# Replacements in a minibinder against an ABM domain-containing protein

The target is an ABM domain-containing protein from Methanobacteriaceae.

Target sequence: MIIVNATITAKPGKRDELISKSQDLIKATRLEPGCISYNLYASTEDEDALVMIEQWENKEVLDTHMQTEHFKAFGVAIGDILAEELGIDLYSAEKV

Starting binder sequence: SSLDAMDELARVIREAGQPDPAEIFEAIARELIRRYAADLETEAGRFLRRLLQEQADELRANPGMSREQVRDDIAAIVFQFRYPRALERSQ

This is the structural model for those sequences.
Amino acid sequence: MIIVNATITAKPGKRDELISKSQDLIKATRLEPGCISYNLYASTEDEDALVMIEQWENKEVLDTHMQTEHFKAFGVAIGDILAEELGIDLYSAEKV
Amino acid sequence: SSLDAMDELARVIREAGQPDPAEIFEAIARELIRRYAADLETEAGRFLRRLLQEQADELRANPGMSREQVRDDIAAIVFQFRYPRALERSQ
């Protein structure tokens, strides 16, 4: 199982816009074969900080996800409202 | 990098003086290759070159493509490339 932490930092005042623009991505991603879970979280302490926490069956399905039309559309939609580059942390994990 | 890749794209477009879509793509593609040259020997670098080649082929097949569509396609390529690059750095 692959776990992804995608840290997203919005420009000041752009948090709700980023959340809104993520909805189509989230819906479509959850329908992808091999997507176990795909959830967006907002920080309670930093209004500009969000994280997408993702679980994938394997790296091959994650690689396929990055080539989907909904992934590309999300990149276009948020490119001008990010304060910094995405932070991506990837883990190979097993549930205990 | 001290600059956001999308800010760099905007700067290159402004400096090119609003050329036709193929010229915009060529200028941005050259800058992406130059900026990320160390990554060309990695899977992420080869992925970037593949995405850029696919876009060049699309422009050749669709010469009527607008400047806005080319800009959006480049933004998508930059977004797609950041993901595998981040994975390589986490190793």
């Amino acid at each position: 199982m692959i776990i992804v932490n995608a840290t997203i930092t919005a420009k000041p005042g752009k948090r709700d816009e980023l959340i809104s623009k993520s909805q189509d991505l989230i819906k479509a991603t959850r329908l992808e074969p091999g997507c176990i879970s795909y959830n967006l979280y907002a920080s309670t302490e930093d209004e500009d900080a969000l994280v997408m926490i993702e679980q994938w069956e394997n790296k091959e399905v994650l690689d396929t996800h990055m080539q989907t039309e909904h992934f590309k559309a999300f990149g276009v939609a948020i490119g001008d409202i990010l304060a910094e580059e995405l932070g991506i942390d990837l883990y190979s994990a097993e549930k205990v | 990098s001290s600059l956001d890749a999308m800010d760099e794209l905007a700067r290159v477009i402004r400096e090119a003086g609003q050329p036709d879509p193929a010229e915009i793509f060529e200028a941005i593609a050259r800058e992406l290759i130059r900026r990320y040259a160390a990554d060309l020997e990695t899977e992420a670098g080869r992925f970037l070159r593949r995405l850029l080649q696919e876009q060049a082929d699309e422009l050749r097949a669709n010469p009527g493509m607008s400047r806005e569509q080319v800009r959006d396609d480049i933004a998508a390529i930059v977004f797609q490339f950041r993901y595998p690059r981040a994975l390589e750095r986490s190793q």

All structures and outcomes described here are computational predictions, and none has been measured experimentally.

## F79→L

Binder F79 lies in helix 4 and has no assignable contacts, because the starting design cannot be placed reliably on the target. When introduced into this binder, F79→L is predicted to impair binding. The placement stays uncertain, leaving the cost of losing the ring unexplained.

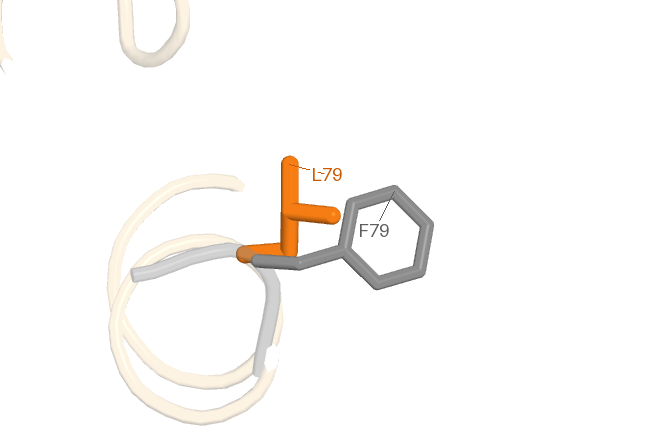
F79→L, with the old side chain gray and the new one orange; target residues, blue in close-ups, are too distant to appear. In every panel, a dashed line is a polar contact in that particular model; a bond that most other predictions lack is treated as absent in the text.

## A76→E and F79→Y

This variant adds a charge and a hydroxyl to helix 4, at positions without established partners. Its predicted binding trails that of the running best, still the starting design. No dependable pose emerges, and the two effects cannot be separated.

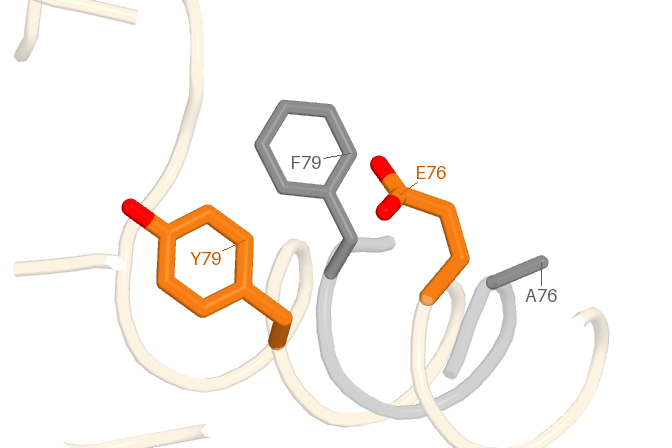
A76→E and F79→Y, with no target residue in range.

## Q80→L

Binder Q80 is a polar helix 4 residue whose partners are likewise undefined. Modelling Q80→L suggests poorer binding. Leucine gives up the amide's hydrogen-bonding ability, but the complex is too uncertain to confirm this as the cause.

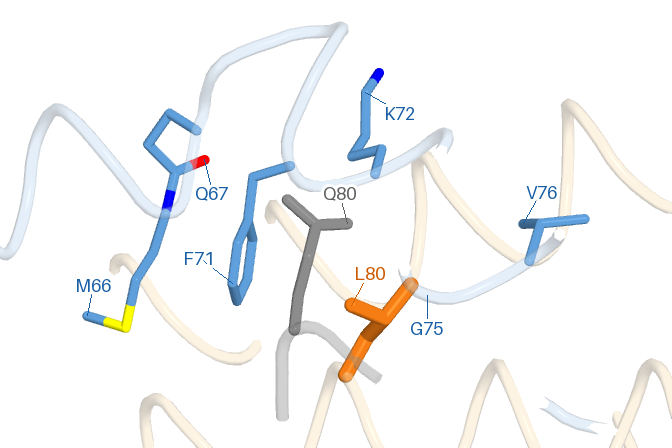
Q80→L beside target M66, F71 and K72.

## Y83→R and A86→N

Farther along helix 4, two residues with unresolved contacts become more polar. The paired replacements compromise predicted affinity. The binder still lacks a settled position, so neither can be singled out.

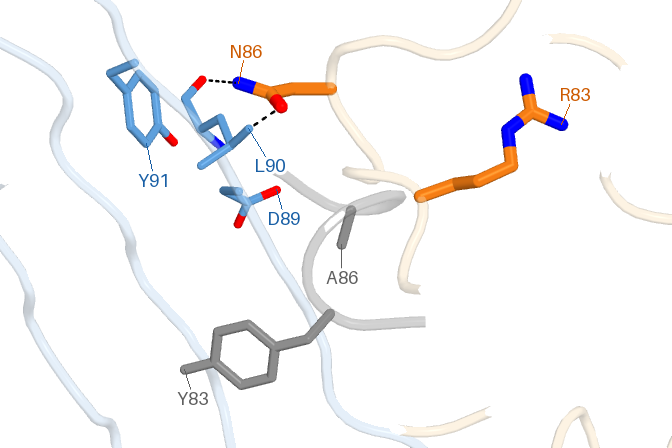
Y83→R and A86→N near target D89, L90 and Y91.

## L87→D

Binder L87, also without known contacts at this stage, sits late in helix 4. For L87→D, the predicted outcome is a loss of affinity. The pose remains unresolved, though aspartate is generally a poor helix former and costly to bury.

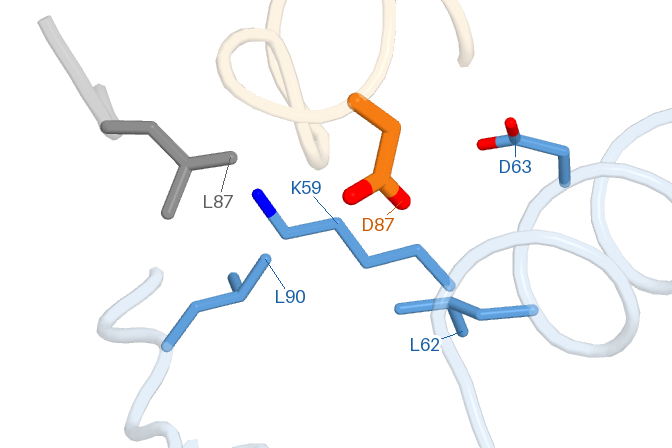
L87→D near target K59, L62, D63 and L90.

## Y83→F and A86→F

With the interface still undefined, this variant removes the hydroxyl at binder position 83 and adds a ring at 86. The takeaway is that predicted binding deteriorates. The extra hydrophobic surface yields no reliable pose, and the cost could come from either position.

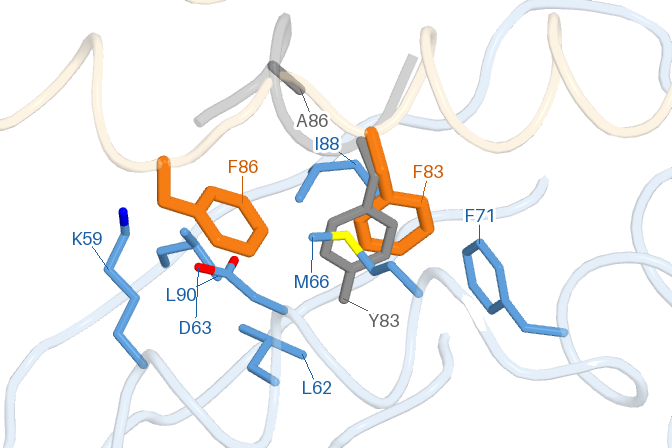
Y83→F and A86→F near target M66, F71, I88 and L90.

## D4→T

Binder D4 lies in the N-terminal loop, again with no assignable partner. Introducing D4→T improves predicted binding, and this variant becomes the running best. The binder now adopts a defined pose, with T4 against target E84 and E85. Removing a negative charge beside two glutamates probably relieves repulsion.

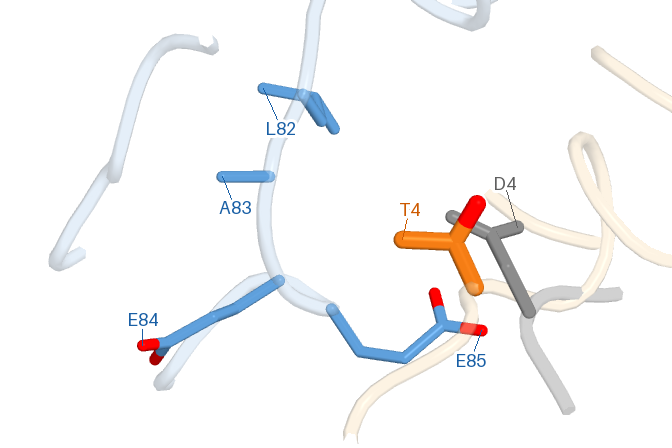
D4→T beside target L82, A83, E84 and E85.

## M6→Y and F47→T

Binder M6, in helix 1, rests on target G79, while F47, in helix 3, grazes target Q67. Predicted binding by the double variant falls short of the running best. The defined pose is lost. A rigid ring may fit against G79 less well than flexible methionine, or threonine may weaken the binder's helix packing.

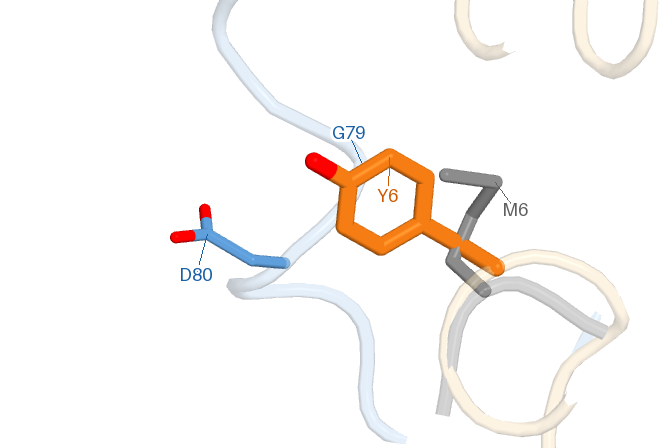
M6→Y near target G79 and D80.

## A86→I

Binder A86, in helix 4, makes only glancing contact with target L90. Evaluating A86→I suggests poorer binding in the model. The binder again has no dependable placement, possibly because a branched side chain crowds the adjacent target strand.

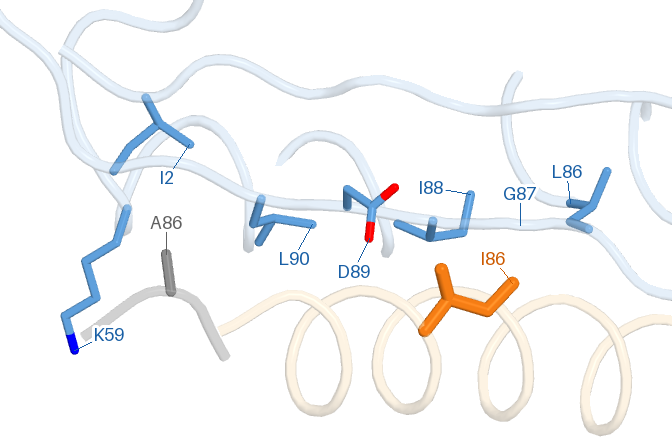
A86→I, overlaid on the earlier pose, near target I88, D89 and L90.

## R82→E and A86→G

In helix 4, binder R82 brushes target E85, L86 and I88, and A86 brushes target L90. Together, the replacements boost predicted affinity by a large margin, and both are carried forward.

Binder E82 lies against target E85 despite their like charges, and G86 just reaches target I88. Binder R85 gains a salt bridge to target E85, while binder L87 moves from target K59 onto L62 and M66. Target E85 loses its contact with binder T4 and its hydrogen bond to the backbone of binder A5. Smaller side chains may let helix 4 settle more favorably, although neither replacement is tested alone.

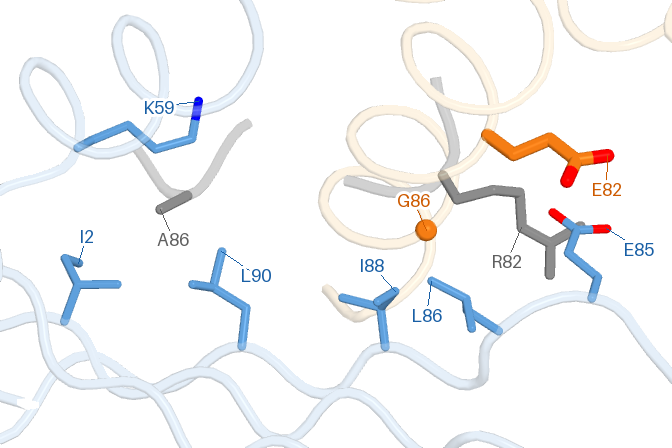
R82→E and A86→G beside target E85, L86, I88 and L90.

## P84→L

Binder P84 sits within helix 4, against target M66. The predicted outcome of P84→L is a large gain of affinity, giving a new running best. Leucine keeps the M66 contact, while a salt bridge between binder R71 and target D80 disappears. Restoring the backbone hydrogen-bond donor that proline lacks probably steadies the helix, and leucine is a suitable nonpolar partner for methionine.

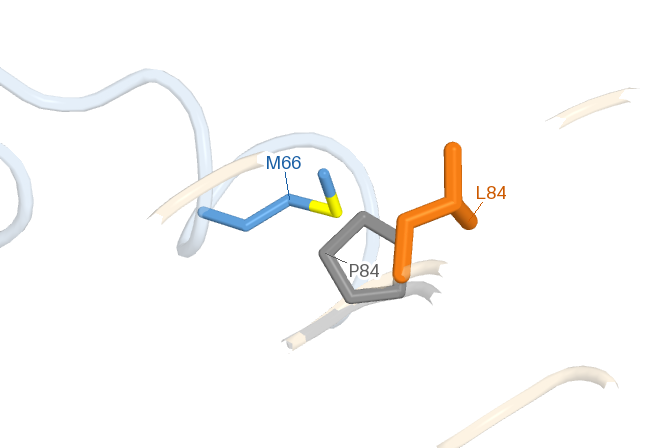
P84→L beside target M66.

## Q55→L

Binder Q55, in helix 3, has no persistent contact with the target. With Q55→L, predicted binding holds about steady, and the running best is retained. Leucine also stays clear of the target, consistent with a position outside the interface.

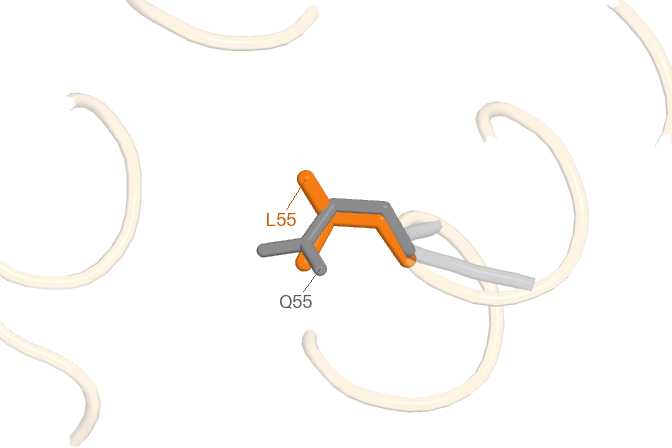
Q55→L, with no target residue in range.

## L9→V and P19→A

Neither binder L9, in helix 1, nor P19, in a loop, consistently touches the target. When introduced together, L9→V and P19→A improve predicted binding, and both join the running best. Neither new residue engages the target, so contacts do not explain the gain. Either might act through the binder's own fold.

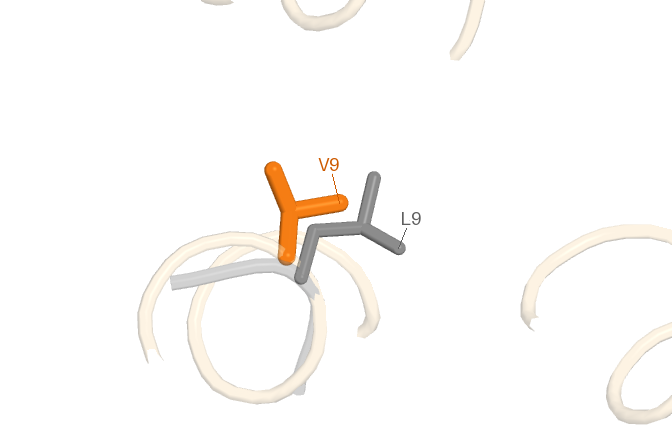
L9→V, with no target residue in range.

## E82→D

Binder E82, in helix 4, lies against the similarly charged target E85. Predicted binding by the E82→D variant resembles that of the running best, which keeps glutamate. Aspartate remains near E85, touches target L86 and hydrogen-bonds to its backbone. Binder Y83 gains contact with target L62, but binder L87 loses target M66. These changes may roughly cancel.

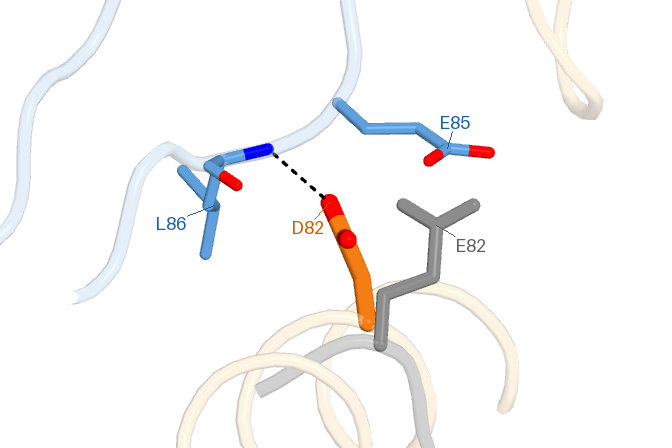
E82→D beside target E85 and L86.

## S2→T

Binder S2, in the N-terminal loop, only skims target A83. Modelling S2→T suggests essentially unchanged binding, so serine stays. Threonine makes the same marginal contact, and its extra methyl group apparently adds little.

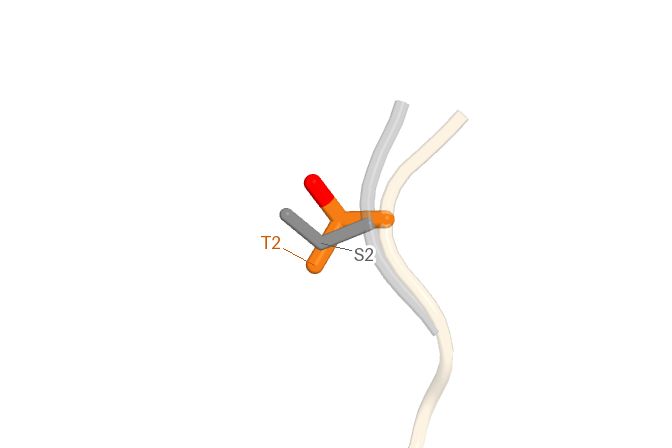
S2→T, with no target residue near enough to be drawn.

## G86→Y and Q91→Y

Binder G86, in helix 4, lightly touches target I88, and the C-terminal Q91 rests on target L90. The two replacements compromise predicted affinity and are not kept.

Binder Y86 contacts target E85, L86 and I88 and hydrogen-bonds to the L86 backbone. Binder Y91 meets target K59 and hydrogen-bonds to target D63, and binder F47 reaches target M66. However, binder L87 loses target M66 and I88, and binder S90 loses target D89. The rings may displace the end of helix 4 from a better fit, though their separate effects are unknown.

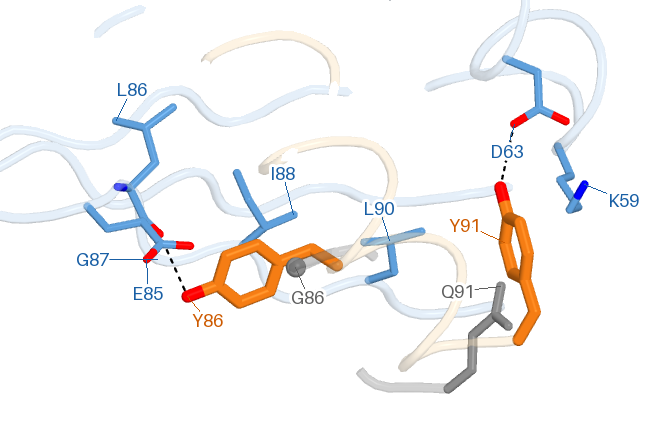
G86→Y and Q91→Y near target K59, D63, E85, L86 and I88.

## Final design and the target's preferences

The best design carries D4→T, L9→V, P19→A, R82→E, P84→L and A86→G. It has a confidently modelled interface and far better predicted binding than the start.

Final binder sequence: SSLTAMDEVARVIREAGQADPAEIFEAIARELIRRYAADLETEAGRFLRRLLQEQADELRANPGMSREQVRDDIAAIVFQFEYLRGLERSQ

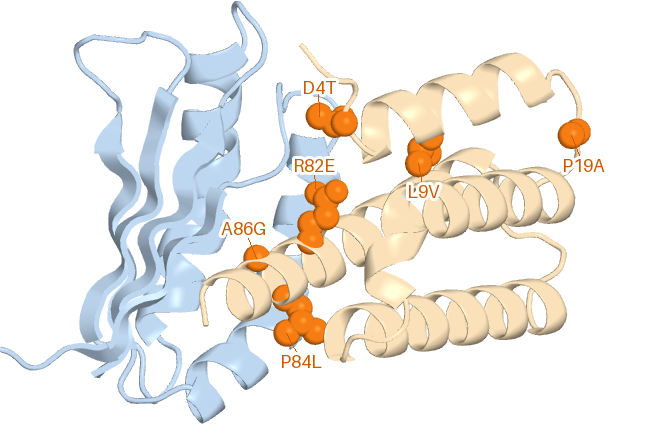
The final complex, with the target pale blue, the binder pale orange and the replaced side chains as orange spheres.

The predictions favor an uninterrupted helix 4 presenting aromatic and aliphatic side chains to the target's hydrophobic surface. Binder F79 contacts target F71, F74, G75 and L86, and binder Y83 contacts target M66, F71 and I88. Leucine at binder position 84 meets target M66, and leucine at 87 covers target L62, M66, I88 and L90.

Polar groups complete the modelled interface. Binder Q80 hydrogen-bonds to the backbone of target M66, and the tyrosine at 83 to target E54, which may explain why variants replacing them fare worse. Salt bridges join binder R85 to target E85 and binder D7 to target K11. Position 4 favors neutral threonine beside target E84, whereas position 82 tolerates either acid.

The predictions argue against aspartate at binder positions 4 and 87 and proline at 84. They also favor keeping position 86 small: every variant with a residue larger than alanine there fares worse, although only isoleucine is tested alone. New contacts are not expected to help when they displace the hydrophobic packing of binder L87.